Side-chain swaps in a minibinder against a Herpetosiphon DUF1579 protein

The target, a DUF1579 domain-containing protein from Herpetosiphon: MDAQTHSPDSLLTDLIGQWHGIARTWFDPATVVDESPIQGTFRQIGESRFVLYEYDGTFEGNPLHGAAIYGYNQWTQRFEGVWVDSFHMTTNIMVSTGIPGDSQLNVQGTYLVEGSLPWGWRTTIVVEHADRLTLTCYNRAPDGPETRAIEIQYHRV

The starting minibinder, 63 residues long: GRSDKDRAYRYVQYILDNDDLSGDIADNIKLLERLYEKYKAEEDPDEEFLELIQRAIEKLKSR

This is the structural model for those sequences.
Amino acid sequence: MDAQTHSPDSLLTDLIGQWHGIARTWFDPATVVDESPIQGTFRQIGESRFVLYEYDGTFEGNPLHGAAIYGYNQWTQRFEGVWVDSFHMTTNIMVSTGIPGDSQLNVQGTYLVEGSLPWGWRTTIVVEHADRLTLTCYNRAPDGPETRAIEIQYHRV
Amino acid sequence: GRSDKDRAYRYVQYILDNDDLSGDIADNIKLLERLYEKYKAEEDPDEEFLELIQRAIEKLKSR
């Protein structure tokens, strides 16, 4: 095969595997408020074109758990995701979409903050090479700048 | 600003809403105390949020 594949399916299948890493969390751009171990698994859902991501970690020793489903919608030409997290999202379920024709998993959704217009939340997943993956989440107040909120540096197990 | 405070609010509320926390009590109190000092030092401190942080600290200390 060529040195690089551009298909959305290959971008998703490159994620498959078991991963262990460190999650860093920011509540503001200047300060890491937590740096904790995390483990995650990306797997194909059956024989479908969807990838299920599941993970377990901690925040200040408090366990957190989450899951996401990622896929590529061939009709809209966008990556799509749905995400839950017991700590960061509490009971929210976030649906996120990408940009048409995007060549990387980069999806954005919104979430509710009482007394505010919805806030933005963007997730990127980059496989730097076969054994290294960075998952990053960005937070954005309405009409505000985007700031890094979570960064997970994963190594393949 | 609101962006900085919302995520801290969610953490404080997480502590207040959960009775079966398994995290290290001392580590969580230390973070809550750091958040308290940060938000108390603001030009116009949000007294309601400062009170929530204190309640979370008191909850953890009572365990």
């Amino acid at each position: 095969m060529d040195a690089q594949t551009h298909s959305p399916d290959s971008l998703l299948t490159d994620l498959i595997g078991q991963w262990h890493g460190i999650a860093r969390t920011w509540f503001d751009p200047a300060t890491v408020v937590d740096e904790s171990p995390i483990q995650g698994t990306f797997r194909q859902i059956g024989e479908s074109r969807f990838v299920l991501y599941e993970y377990d970690g901690t925040f200040e020793g408090n366990p957190l758990h989450g899951a996401a489903i990622y896929g590529y919608n061939q009709w809209t030409q966008r990556f799509e995701g749905v995400w839950v997290d017991s700590f960061h999202m509490t009971t929210n379920i976030m649906v996120s979409t990408g940009i048409p024709g995007d060549s990387q998993l980069n999806v954005q959704g919104t979430y509710l903050v009482e007394g505010s217009l919805p806030w933005g939340w963007r997730t990127t997943i980059v496989v730097e090479h076969a054994d290294r993956l960075t998952l990053t989440c960005y937070n954005r107040a309405p009409d505000g700048p985007e700031t890094r909120a979570i960064e997970i540096q994963y190594h393949r197990v | 600003g609101r962006s900085d405070k919302d995520r801290a609010y969610r953490y404080v509320q997480y502590i207040l809403d959960n009775d079966d926390l398994s995290g290290d009590i001392a580590d969580n109190i230390k973070l809550l105390e750091r958040l308290y000092e940060k938000y108390k030092a603001e030009e116009d401190p949000d007294e309601e949020f400062l009170e929530l942080i204190q309640r979370a600290i008191e909850k953890l200390k009572s365990r």

The site spanned strands and loops of the target. It offered aromatic side chains (F27, F59, F87, W119, W121), acidic ones (D28, D34, E60, E114), and the polar N62 and H88. The binder faced it with two helices and their adjoining loops. All structures and changes in binding described here were computed, not measured. Each mutant was compared with the parent, meaning the best design up to that point.

Mutant 1. The swap N28H replaced an asparagine in the binder's second helix that hydrogen-bonded to target N62 and the backbone of target E60. Predicted affinity was lower. The mutant could not be placed reliably on the target, so its contacts were unknown. The bulkier ring probably could not reproduce the bonding geometry of the amide.

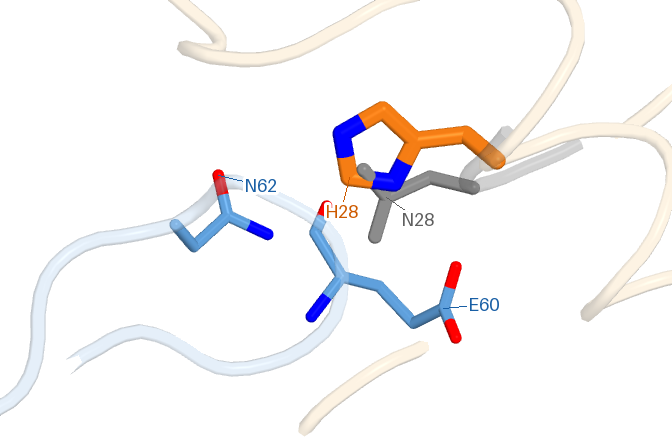
N28H beside target E60 and N62, with the old side chain gray, the new one orange and target residues blue. In every panel, a dashed line is a polar contact in that particular model; some don't hold up in repeat predictions, and the text doesn't count them.

Mutant 2. In the first helix, R7N shortened an arginine that lay against target F27, W121 and A149 and hydrogen-bonded to H88. This mutant was predicted to bind worse. No dependable model of the complex emerged, but asparagine was likely too short to span the aromatic rings and reach H88.

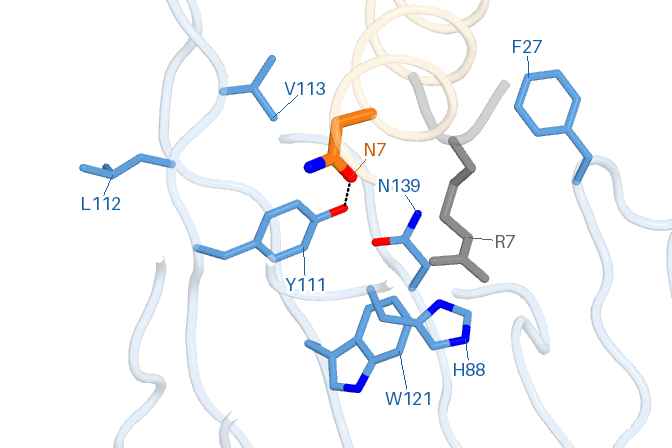
R7N among target residues including F27, H88 and W121.

Mutant 3. N28D exchanged the amide that bonded to target E60 and N62 for a carboxylate of similar size. The calculation disfavored it and left the binding position uncertain. Aspartate has no side-chain hydrogen to donate to a backbone carbonyl, and its charge may also have been repelled by E60.

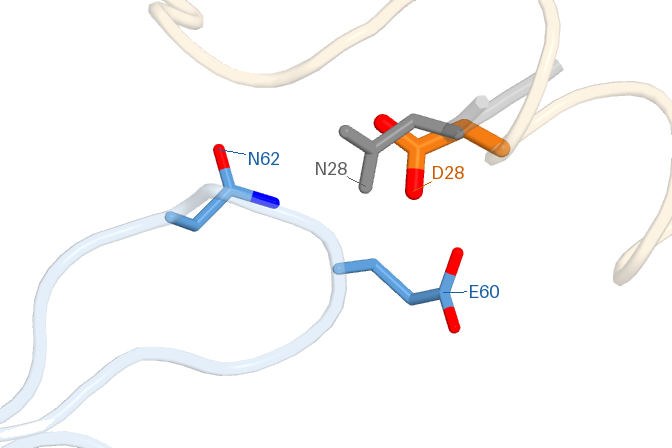
N28D with target E60 and N62.

Mutant 4. D4V altered the binder's opening loop, where the aspartate rested against target D28. Predicted affinity was much higher, and this mutant became the parent. The valine only grazed a different region, target V113 through S116 and W119, while binder R10 gained a hydrogen bond to the backbone of target L112. With such light contact, the benefit plausibly came from removing an acid beside another acid and letting the loop resettle.

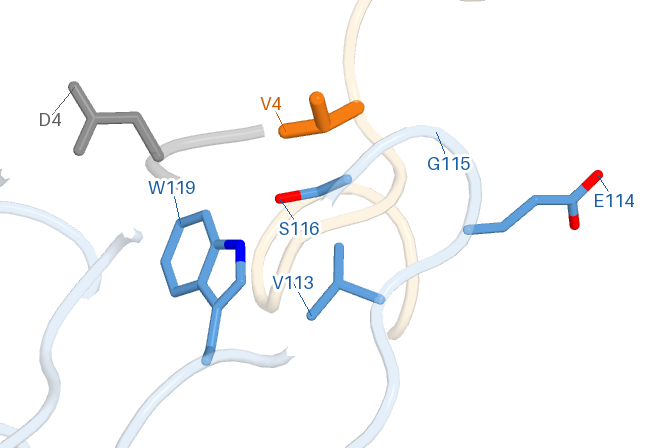
D4V near target V113 through S116 and W119, with the old binder superimposed on the new pose.

Mutant 5. D27R reversed the charge of a second-helix residue that sat close to the acidic target E60. The mutant ranked higher and was carried forward as the parent. The arginine formed salt bridges with target D34 and E60, lay along E60, and hydrogen-bonded to S36 and the backbone of E35. A repulsion had apparently become an attraction, through a side chain long enough to reach both acids.

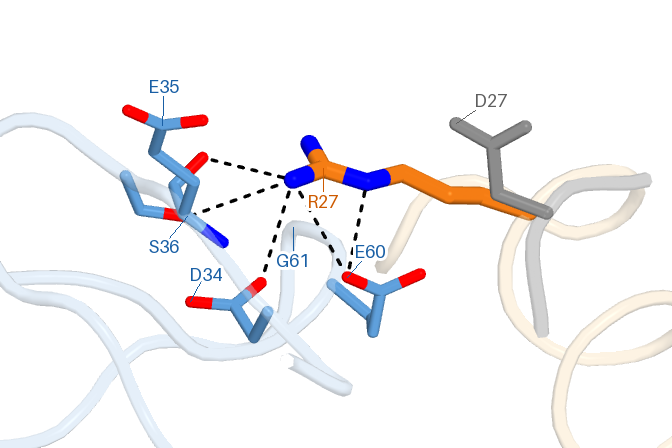
D27R with target D34, E35, S36, E60 and G61.

Mutant 6. R27Y put an aromatic ring in place of the arginine that bridged target D34 and E60. Binding was predicted to be far worse, and no reliable arrangement of the complex was found. Tyrosine is large and can hydrogen-bond, so the result suggested that this acidic patch called specifically for positive charge.

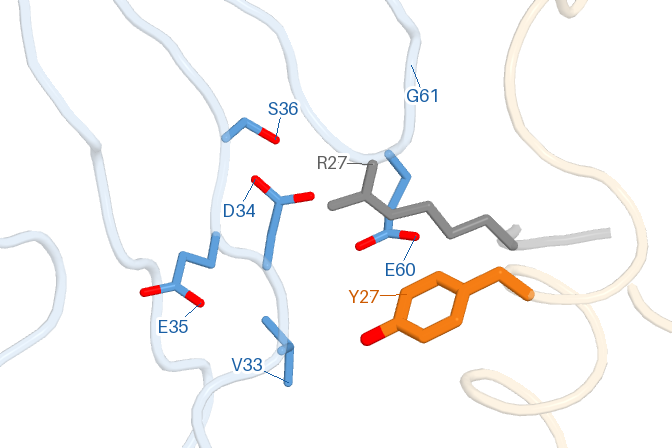
R27Y beside target V33 through S36, E60 and G61.

Mutant 7. R10T changed a first-helix arginine that lightly touched target H88, M89, T90, Y111 and L112. The mutant ranked lower. Threonine just brushed F87 and T90. Binder R7 also rearranged, losing hydrogen bonds to the target's W26 backbone and H88 side chain while gaining one to the H88 backbone. A short, polar side chain may have covered this surface too poorly.

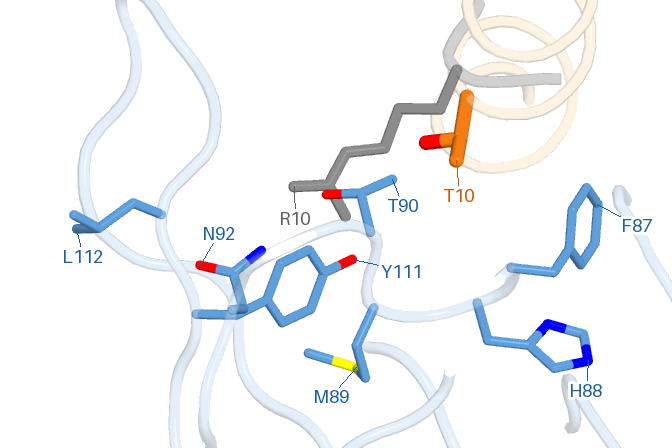
R10T near target F87 through T90, Y111 and L112.

Mutant 8. N28T substituted a branched, hydroxyl-bearing residue for the asparagine bonded to target N62 and the E60 backbone. Predicted affinity was much lower. Threonine made neither bond and scarcely reached E60. Binder Y14 lost its contact with N62, although the backbone of binder S22 gained a hydrogen bond there. The hydroxyl probably sat too close to the helix to stand in for the amide.

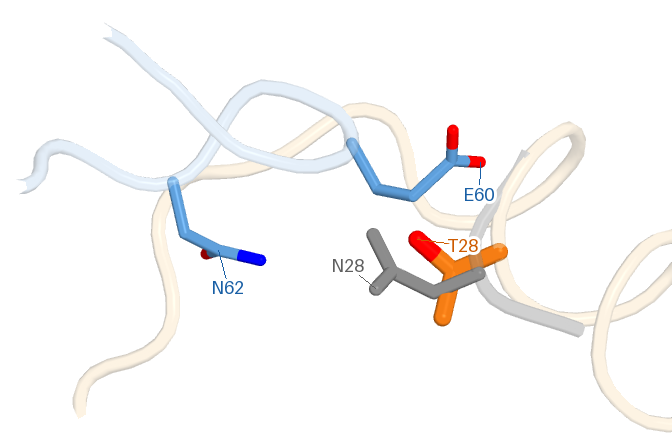
N28T next to target E60 and N62.

Mutant 9. N28S placed a small, unbranched residue at the same link to target E60 and N62. It was strongly disfavored by the calculation. Both hydrogen bonds again disappeared, leaving a faint contact with E60, and binder Y14 came away from target F87. Since serine and threonine behaved alike, lost bonding was a likelier explanation than crowding by threonine's branch.

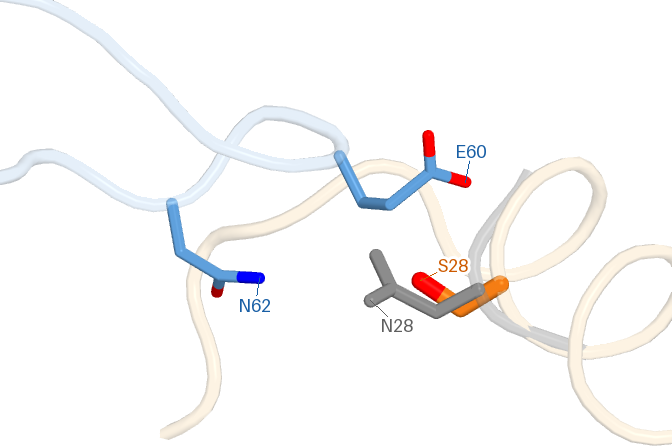
N28S alongside target E60 and N62.

Mutant 10. V4H replaced the loop valine, which in this parent leaned on target S116. The mutant was predicted to bind worse. Histidine lay against target D28, as the original aspartate had, and binder K38 gained a salt bridge to D28. Removing the negative charge was therefore perhaps only part of valine's advantage, with its small, nonpolar shape also contributing.

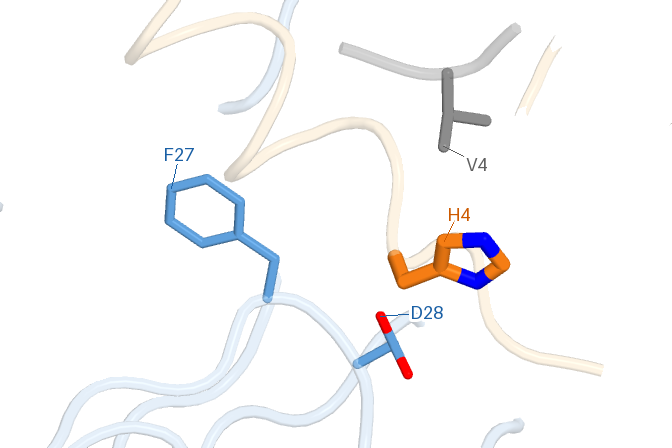
V4H near target F27 and D28, with the old binder superimposed on the new pose.

Mutant 11. R10I introduced a hydrophobic residue where arginine skimmed the target around H88 and Y111. Predicted affinity was essentially unchanged, and the parent kept R10. Isoleucine settled against target T90. Binder R7 traded its bond to the target's W26 backbone for bonds to Y111 and the H88 backbone and a contact with N139, while binder D24 lost a backbone bond to target E60. Charge thus seemed dispensable at position 10, given more nonpolar surface than threonine offered.

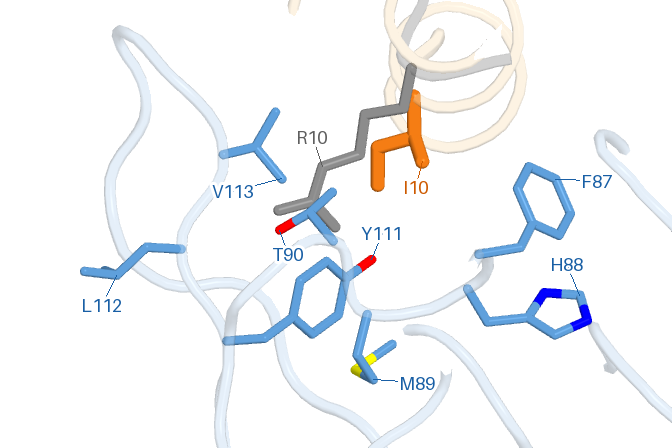
R10I with target F87 through T90 and Y111 through V113.

Mutant 12. L31V trimmed a second-helix leucine nestled against target V33, F59 and E60. The swap ranked lower. Valine still met V33 and E60 but no longer reached F59, and binder L35 lost contact with target F27. Leucine's extra length probably helped fill the hydrophobic part of the interface, and valine is also less suited to helices.

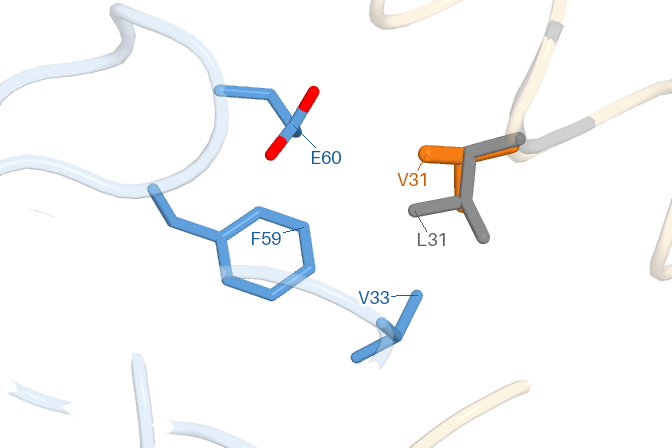
L31V against target V33, F59 and E60.

Mutant 13. K5F changed a lysine in the opening loop that lay against target E114, joined to it by a salt bridge and a hydrogen bond between backbones. Predicted affinity was lower. Phenylalanine found no consistent partner on the target, so the swap appeared to give up a charge pair without burying the ring in return.

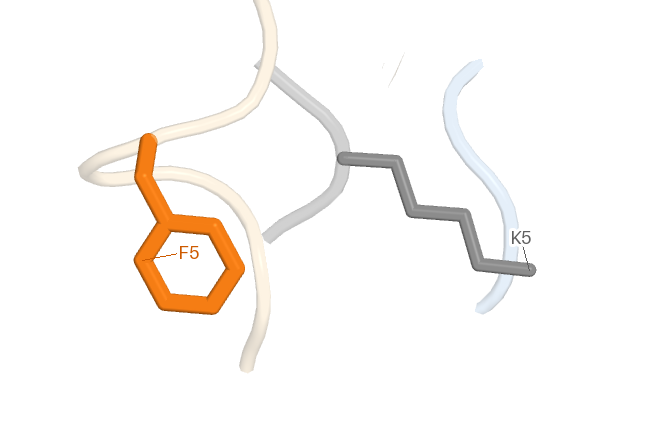
K5F with the old binder superimposed on the new pose and no target residue near enough to draw.

Mutant 14. D24N neutralized an aspartate in the loop before the second helix, whose backbone hydrogen-bonded to that of target E60. The calculation disfavored the mutant. The backbone bond survived, binder R7 gained contact with target A149, and binder K38 paired with target D28. These contacts did not explain the result.

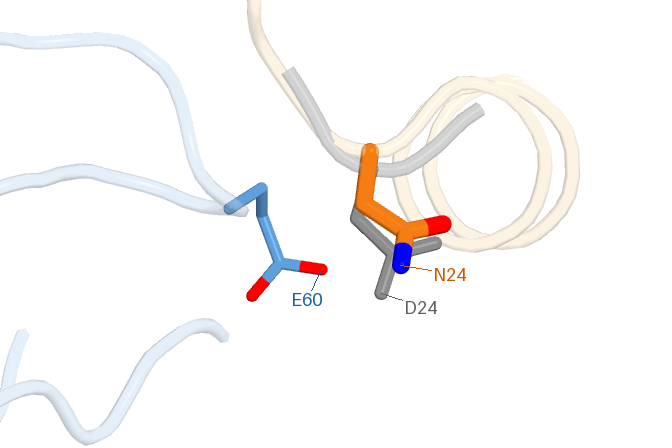
D24N beside target E60.

Mutant 15. D24H placed a ring at the same backbone link to target E60. The mutant ranked far lower, and its placement on the target was uncertain. Aspartate often stabilizes the start of a helix, so both swaps at position 24 may have disturbed the binder's own shape, histidine more severely.

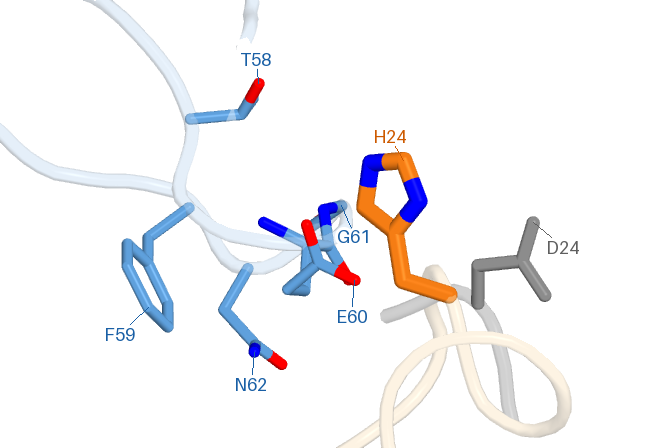
D24H overlaid on the parent's pose, with target T58 through N62.

Mutant 16. I15H replaced a first-helix isoleucine that made only glancing contact with target N62. Predicted binding was much worse. Histidine touched N62 just as lightly. Binder D24 lost its backbone bond to target E60, while binder R10 and K38 gained contacts with target Y111 and D28, respectively. Isoleucine may have served mainly in the binder's core, where a polar ring would fit poorly.

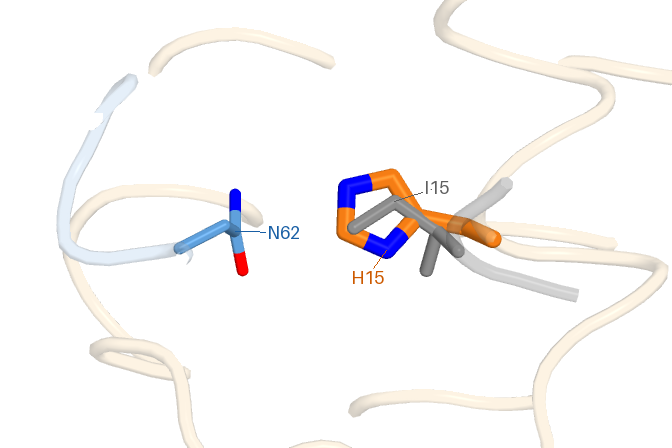
I15H near target N62.

Mutant 17. R7Y exchanged the arginine that rested on target F27 and W121 and hydrogen-bonded to H88 and the W26 backbone. Predicted affinity was far lower. Tyrosine kept the contacts with F27, W121 and H88 and added T25, but the W26 bond was lost. Binder D24, R10 and K38 changed as in the previous mutant. Together with R7N, this suggested that the pocket needed arginine's combination of reach, flexibility and positive charge next to aromatic rings.

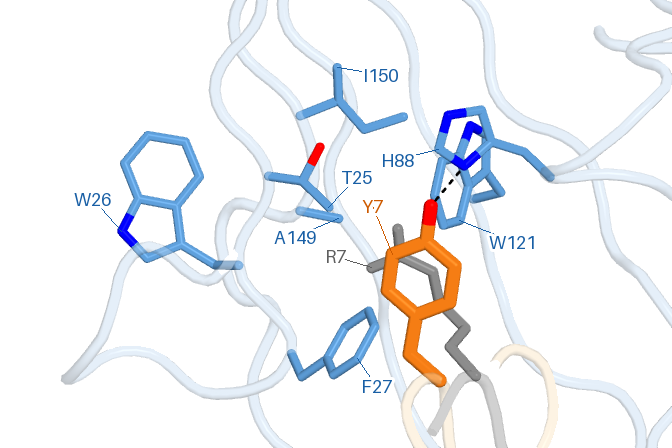
R7Y among target residues including T25, W26, F27, H88 and W121.

Mutant 18. D6P replaced an aspartate at the start of the first helix that lay against target W119. The mutant was favored by the calculation and became the parent. Proline contacted both V113 and W119. Binder Y39 came to rest on target D28 and hydrogen-bonded to it, while binder D24 lost its backbone bond to target E60. Proline is well tolerated at the beginning of a helix, and its nonpolar ring likely suited this hydrophobic patch better than a carboxylate did.

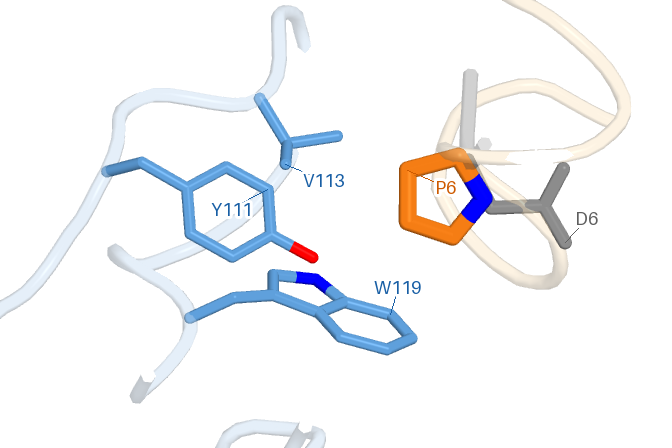
D6P with target Y111, V113 and W119.

The best design was mutant 18, which carried D4V, D27R and D6P and was predicted to bind far better than the starting design.

Its sequence: GRSVKPRAYRYVQYILDNDDLSGDIARNIKLLERLYEKYKAEEDPDEEFLELIQRAIEKLKSR

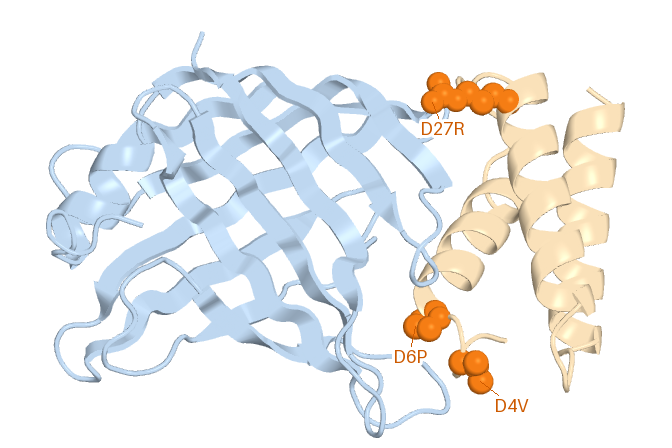
The whole final complex, with the target pale blue, the binder pale orange and the side chains that differ from the start as orange spheres.

The predictions favored a binder with R7 against target F27, W121 and H88, N28 bonded to target N62 and the E60 backbone, and R27 paired with target D34 and E60. They preferred leucine at position 31, long enough to reach target F59. Binder Y11 and Y14 also lay on the aromatic surface, though neither was varied. Near the binder's amino terminus, compact nonpolar residues ranked best at positions 4 and 6, and lysine outranked phenylalanine at position 5. Position 10 accepted arginine or isoleucine about equally.

The calculation disfavored aspartate at binder positions 4, 27 and 28, all near target acids, as well as shorter side chains at 7, 28 and 31, rings at 7, 27 and 28, and threonine at 10. It also favored retaining I15 and D24, whose side chains had little direct contact with the target but may have held the binder in shape.